# Nanobody design against a SWIM zinc finger protein

The target is a SWIM zinc finger family protein from Methanobrevibacter sp.

Target sequence, possibly a single domain: MFILSHKKYGEFEDFDVSSESSPNTSYLVTIDHDEETCYCTCPDFRYRKDNLKFGGAKLDDNENHCKHIREVLNGSH

Starting nanobody, numbered sequentially: QVQLVESGGGLVQAGGSLRLSCTASGYDIVIHRDAWYRQAPGKERELVAAISGGGRTKYADSVKGRFTISRDNTKNTVSLQMDSLKPEDTAVYYCNAFIILLDSRSLDEFWGQGTQVTVSS

Co-folded model of the target and the binder:
């Protein structure tokens, strides 16, 4: 999977990450640098946990990260 | 299309209270941060209070102990309880939110149209 684009907007940093299973599909990964949280719009992240109630998973909470978040946090792939 | 709908402004005497509400309308949204800003005539817009997706709150020094921000995630509503109001609190108050739009897969910033708060001496 690839990081297709990247932008920063205030405390937020957005990454457009390609889907491995659907080549013409991408997902948004958002990092909130003030709260030190992350969110991904992929189905795996959206439906696994109660993260939707609280704006995302903590950056250091690796068990609640999807593969797209891991790609963003571990650097360019 | 997402809209922020504000209510609760008006005229009140000094020492009084008002409660502002802001509801995010829309489908398939995740609200990431809510805030209230205010702008008095001839002044720049300033942050009054903010609440994160995780519930952490932040206040301007001028309103600490008098204003309380809260959010009801089941209704996508943020409120600002304003107690012990002073004439200096007179301003247009704006609701602000950062919202993830799930169908377009984007994070966008939204503003309400503003609601007037006037505190008479």

All structures here, and every gain, loss or neutral effect, are computed estimates rather than measurements.

## The acidic residues and the edge of the sheet

The first candidate, Arg33His + Arg56Lys + Arg105Thr, is expected to hurt, so the starting design remains the template for further mutations. In that template, Arg33 in the binder's CDR1 loop forms a salt bridge with target Glu11, Arg56 in CDR2 forms one with target Glu35, and Arg105 in CDR3 hydrogen-bonds to the backbone of target Ser26. The candidate cannot be placed reliably on the target. Weakened charge pairing is plausible, but the three mutations cannot be separated.

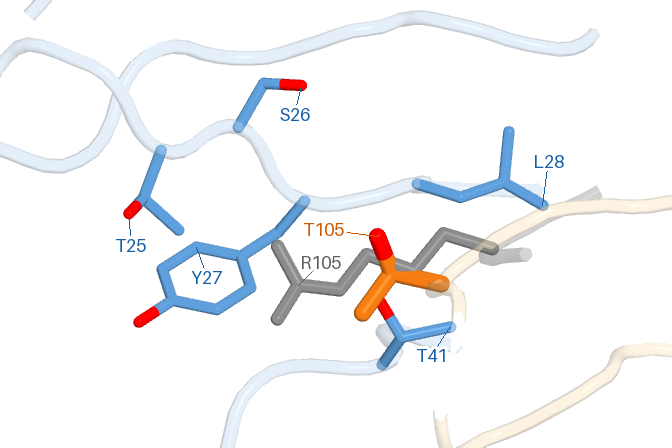
Arg105Thr near target Ser26, Tyr27 and Thr41, with the old side chain gray, the new one orange and target residues blue. Only one of the repeated predictions is pictured each time, with dashes for its possible hydrogen bonds; the text counts only contacts that most of the models share.

Gly53Ser + Leu107Ile brings a predicted loss and is dropped. Binder Gly53 only grazes target Phe54 and Gly55, while Leu107 in CDR3 rests against target Phe12 and Asp14. Isoleucine branches closer to the backbone and may fit less well, though no dependable model of the complex is available to check.

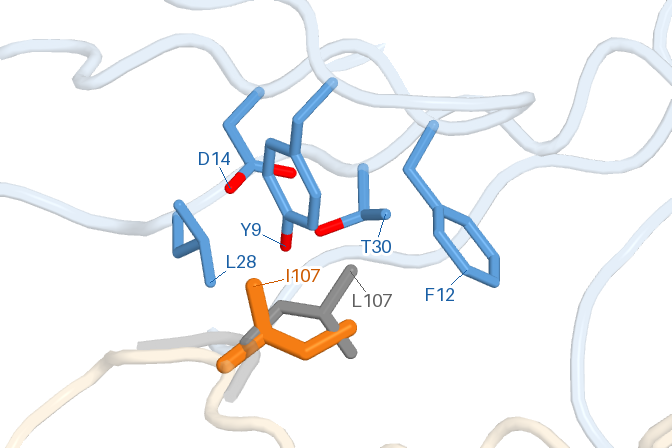
Leu107Ile beside target Phe12 and Asp14.

## CDR2 and the neighboring aromatic surface

Gly54Val is expected to help and becomes the template. The binder's glycine merely brushes target Phe54, whereas valine reaches target Thr37, Ala57 and Lys58, probably filling unused space. Binder Arg33 adds a salt bridge to target Asp32, and Gly53 gains a backbone hydrogen bond to target Gly56, although binder His32 loses contact with target Tyr39.

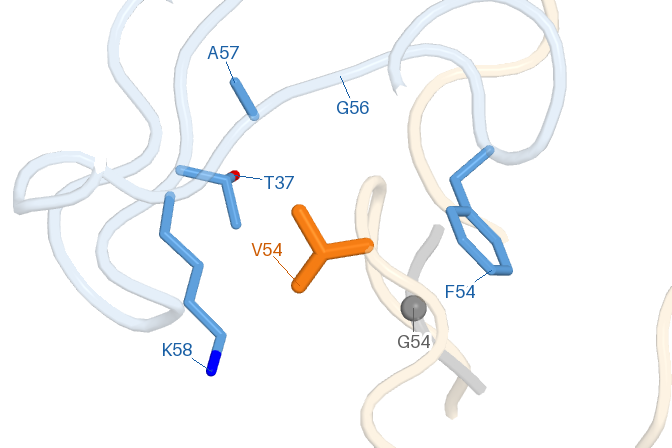
Gly54Val among target Thr37, Phe54, Ala57 and Lys58.

For Gly53Asn, the prediction is essentially no change, and the template stays. The binder's asparagine keeps the backbone bond to target Gly56, lies against that residue and adds a hydrogen bond to target Thr37. An extra polar contact need not pay, perhaps because both partners must give up water to form it.

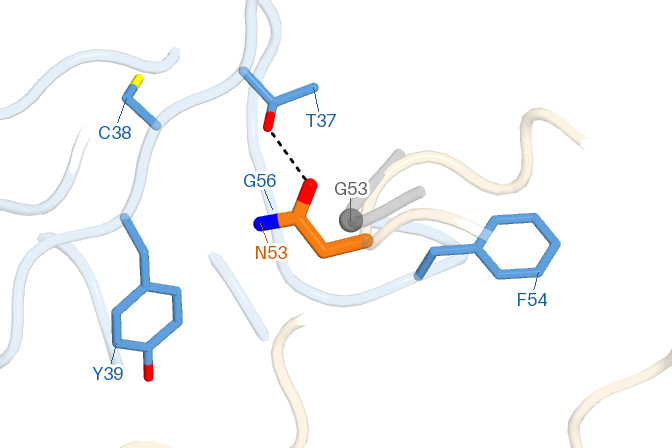
Gly53Asn near target Thr37 and Gly56.

His32Phe + Phe98Tyr is set aside as a predicted loss. In the template, binder His32 hydrogen-bonds to target Thr37, and Phe98 in CDR3 touches target Phe12. Phenylalanine cannot make the histidine's bond, and tyrosine brings a hydroxyl to a nonpolar contact. Either could matter, but the candidate's placement is too uncertain to tell.

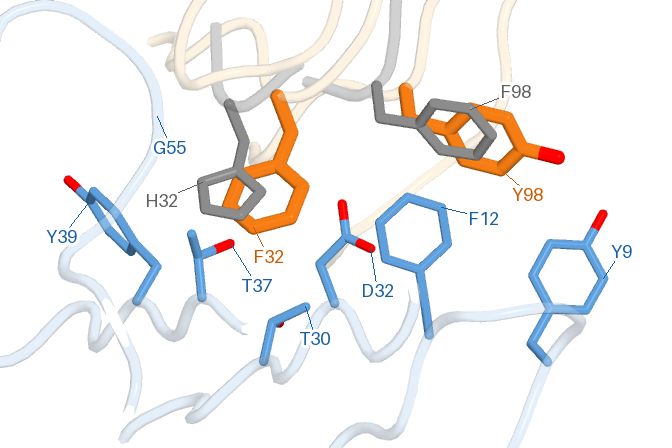
His32Phe + Phe98Tyr near target Phe12, Thr37 and Tyr39.

## CDR3 and the Glu35 loop

Gly53Ser + Leu102Phe + Arg105Ser yields a large predicted gain and becomes the template. Binder Ser53 hydrogen-bonds to target Asp32, and its backbone bond moves from target Gly56 to Gly55. In CDR3, Phe102 keeps leucine's contacts with target Thr41 and Arg46 and adds Tyr39. Ser105 retains the bond to the target's Ser26 backbone, touches Tyr27 and hydrogen-bonds to Thr41.

Elsewhere, binder Asp28 gains a salt bridge to target Arg46, while Arg33 gives up its bridge to target Asp32. A broader ring and a compact polar residue may seat CDR3 better, but no single mutation can claim the credit.

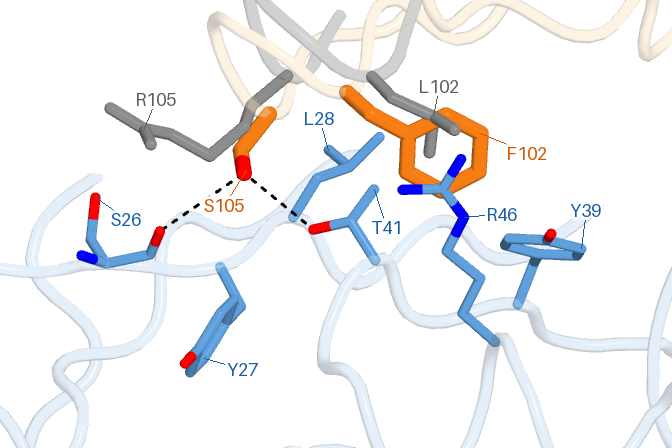
Arg105Ser + Leu102Phe near target Ser26, Tyr39, Thr41 and Arg46.

Arg56Tyr + Asp108Ala is expected to hurt badly and is dropped, with no reliable model of the complex. Binder Asp108 in CDR3 has no lasting target contact, whereas Arg56 lies along target Glu35 and pairs with its charge. Tyrosine cannot form that salt bridge, making it the likelier cause.

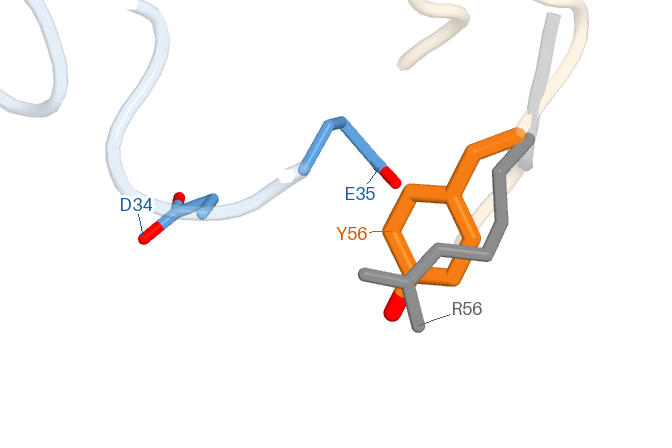
Arg56Tyr near target Asp34 and Glu35, with the candidate overlaid on the template's pose.

With Leu107Arg comes a predicted loss, so the template stands. The binder's arginine still touches target Phe12 and gains a salt bridge to Asp14, but the backbone hydrogen bond to target Tyr9 disappears. In this setting, the new charge pair apparently does not cover the cost.

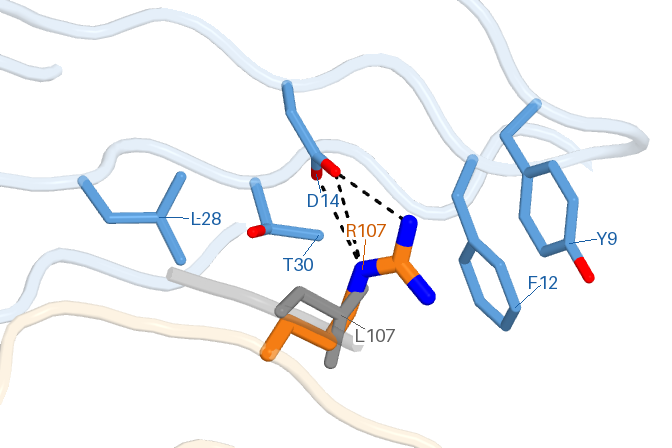
Leu107Arg near target Tyr9, Phe12 and Asp14.

Arg56Leu + Leu107Ile produces a large predicted loss and is discarded. Leucine removes the charge that binder Arg56 offers target Glu35, and isoleucine reshapes the residue meeting target Tyr9 and Phe12. The model cannot settle on an arrangement, and both positions remain suspects.

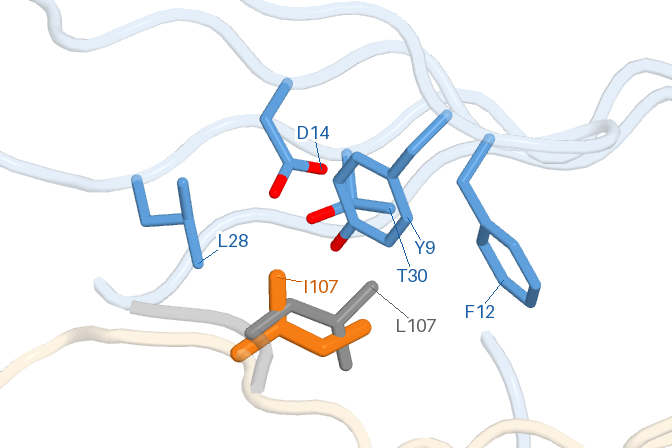
Leu107Ile beside target Tyr9 and Phe12.

Arg56His + Ser106Arg is expected to hurt greatly and is not kept. Histidine is shorter than arginine and mostly neutral, a poor substitute opposite target Glu35. Binder Ser106 in CDR3 only skims target Leu28, where arginine might crowd. Again no trustworthy pose emerges. Every replacement of Arg56 has accompanied a loss, though always alongside other mutations.

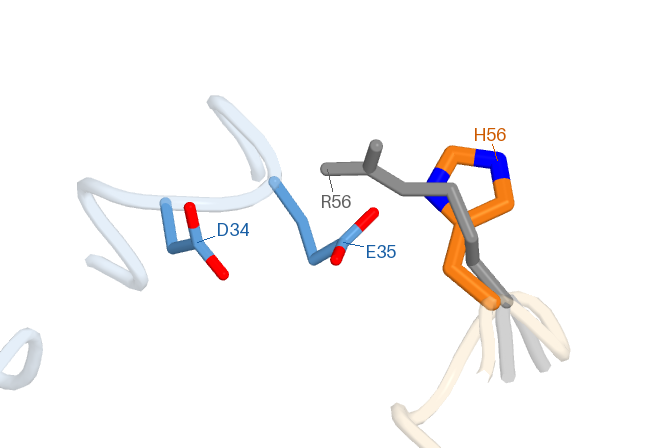
Arg56His near target Asp34 and Glu35.

## Around Phe12, Tyr39 and the helix

His32Leu + Leu107Arg is a predicted gain and becomes the template. Binder Leu32 touches target Phe12 and Tyr39, as histidine did, while Arg107 meets target Phe12 and forms a salt bridge with Asp14 at the expense of the Tyr9 backbone bond. Binder Val30 regains target Tyr39, Ser53 switches its hydrogen bond from target Asp32 to Tyr39, and Phe102 leaves that ring.

Since Leu107Arg alone was a predicted loss, His32Leu makes the difference in this background. A nonpolar side chain may sit more comfortably against the two aromatic rings.

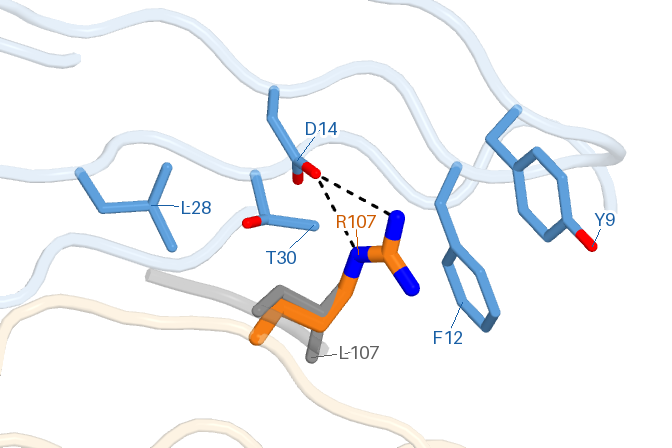
Leu107Arg near target Tyr9, Phe12 and Asp14.

Ser53Asn + Phe102Ala + Ser105Gln gives a large predicted loss and is dropped. Binder Phe102 spans target Thr41 and the helix residues Phe45, Arg46 and Lys49, but alanine reaches only Arg46. Asn53 bonds to target Thr37 instead of Tyr39, and Gln105 keeps the bond to target Thr41. Losing the ring seems the likeliest cause, although it is not isolated.

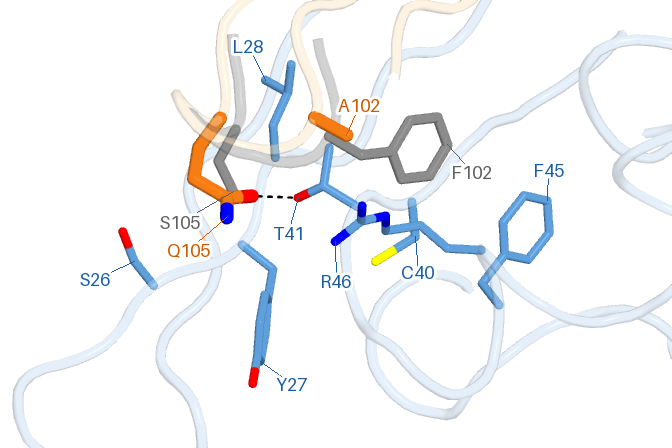
Phe102Ala + Ser105Gln near target Tyr27, Thr41, Phe45 and Arg46.

Leu32Ser + Val54Thr + Asp103Glu is expected to hurt, leaving the template in place. Binder Ser32 keeps target Phe12 but loses Tyr39. Thr54 still touches target Phe54 and now hydrogen-bonds to Glu35. In CDR3, Glu103 loses aspartate's salt bridge to target Arg46 despite carrying the same charge, which suggests that side-chain length matters there.

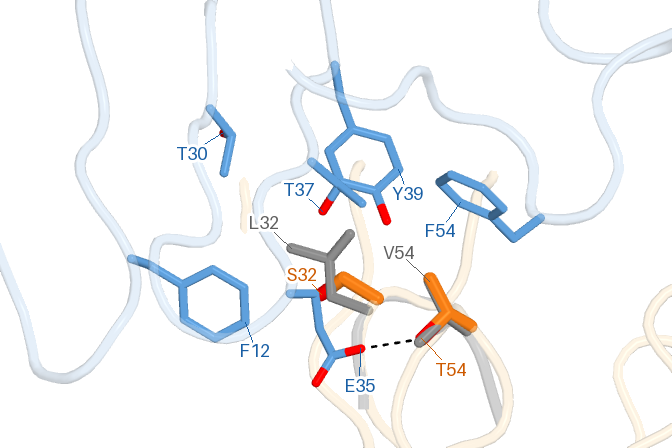
Val54Thr + Leu32Ser near target Phe12, Glu35, Tyr39 and Phe54.

Val54Gly + Ser105Gly is predicted to make little difference and is not adopted. Binder Gly54 trades contact with target Glu35 and Phe54 for a backbone hydrogen bond to Glu35, and Gly105 loses the bond to target Thr41. Binder Arg56 gains a bond to the target's Asp34 backbone. These new bonds may compensate, so valine's earlier benefit seems to depend on context.

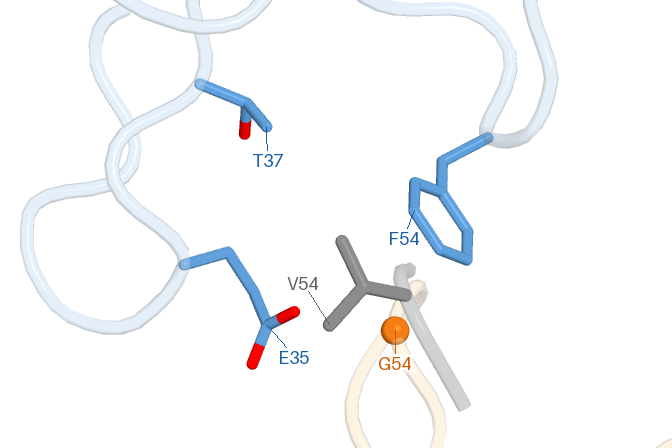
Val54Gly near target Glu35, Thr37 and Phe54.

Val30Leu + Arg33Asn + Phe102Ile is discarded as a large predicted loss. The mutations enlarge a CDR1 residue touching target Tyr39 and Gly55, remove the charge facing target Glu11, and take the ring away from the target helix. With no credible pose for the candidate, their shares are unknown.

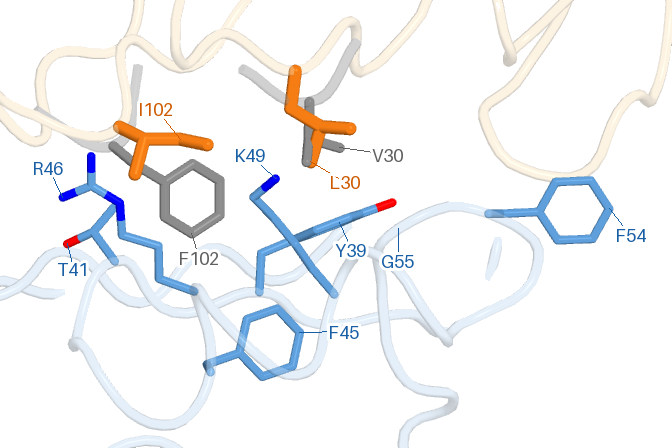
Phe102Ile + Val30Leu near target Tyr39, Phe45, Arg46 and Gly55, with the candidate overlaid on the template's pose.

Phe102Met is expected to hurt, and the template keeps phenylalanine. Methionine still reaches target Thr41, Arg46 and Lys49 and adds a backbone hydrogen bond to Arg46, but it misses Phe45. Binder Asp28 also lies less closely against target Arg46. This single mutation suggests that a broad, rigid ring suits the helix better than a flexible chain.

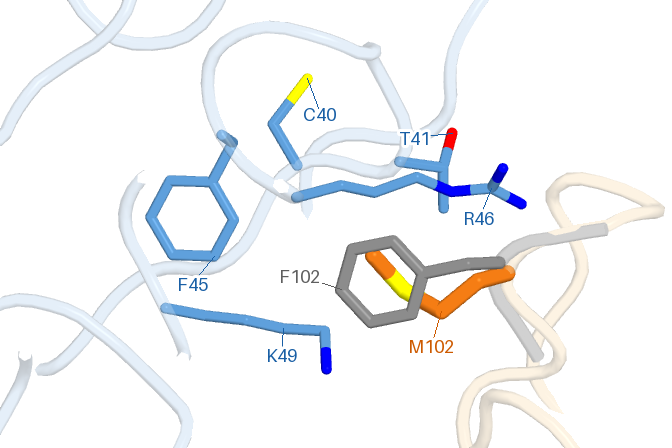
Phe102Met against target Thr41, Phe45, Arg46 and Lys49.

For Arg33Thr + Asp103Ala + Ser105Arg, the result is a predicted loss, and the template holds. Binder Thr33 and Ala103 cannot maintain the salt bridges to target Glu11 and Arg46, respectively. Arg105 touches target Tyr27 and Thr41 but bonds to the Ser26 backbone instead of Thr41, apparently too little to offset the missing charge pairs.

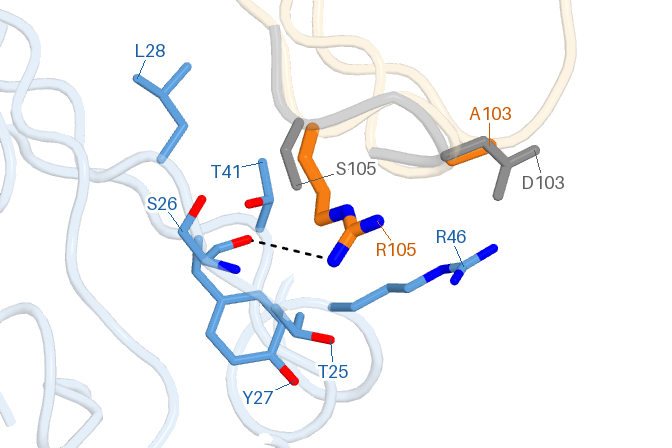
Ser105Arg + Asp103Ala near target Ser26, Tyr27, Thr41 and Arg46.

Val30Ile is expected to be neutral, so valine stays. The binder's isoleucine preserves contact with target Tyr39 and Gly55 and extends to Lys49. The extra carbon seems tolerated without adding any clear benefit.

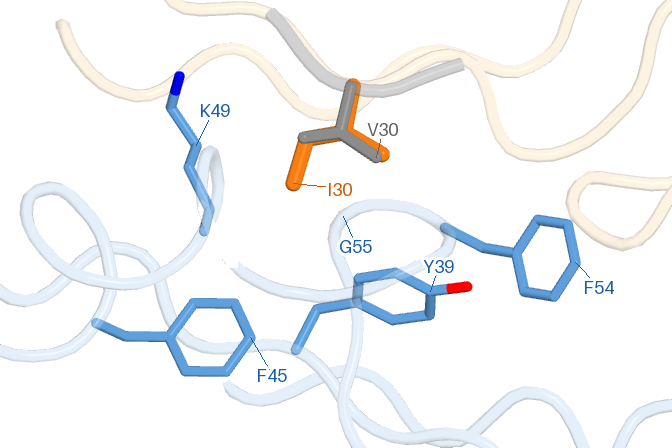
Val30Ile near target Tyr39, Lys49 and Gly55.

## The whole interface

The best design carries His32Leu + Gly53Ser + Gly54Val + Leu102Phe + Arg105Ser + Leu107Arg. It represents a large predicted gain over the start, with a confidently modelled interface.

Final sequence: QVQLVESGGGLVQAGGSLRLSCTASGYDIVILRDAWYRQAPGKERELVAAISSVGRTKYADSVKGRFTISRDNTKNTVSLQMDSLKPEDTAVYYCNAFIILFDSSSRDEFWGQGTQVTVSS

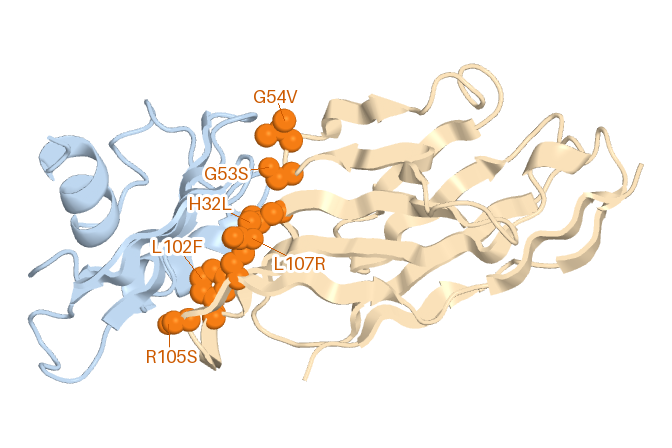
The final complex, with the target pale blue, the binder pale orange and side chains that differ from the start shown as orange spheres.

The predictions favor a binder that covers the target's aromatic residues with nonpolar side chains: Val30, Leu32 and Ile100 at target Tyr39, and Leu32 and Phe98 at target Phe12, with Phe98 also reaching Tyr9. Against the target helix, they favor an aromatic ring at binder position 102.

Around these contacts, the favored design matches charges: binder Arg33 with target Glu11, Arg56 with Glu35, and Asp28 and Asp103 with Arg46. Binder Arg107 pairs with target Asp14 but features in a gain only alongside Leu32. Serines at binder positions 53 and 105 supply hydrogen bonds to target Tyr39 and Thr41, although positions 53, 54 and 105 appear more forgiving.

The predictions argue against replacing Phe102 with a nonaromatic residue. Less directly, since the evidence comes from combined mutations, they disfavor disturbing Arg33, Arg56 or Asp103, putting serine or phenylalanine at position 32, or placing isoleucine at 107.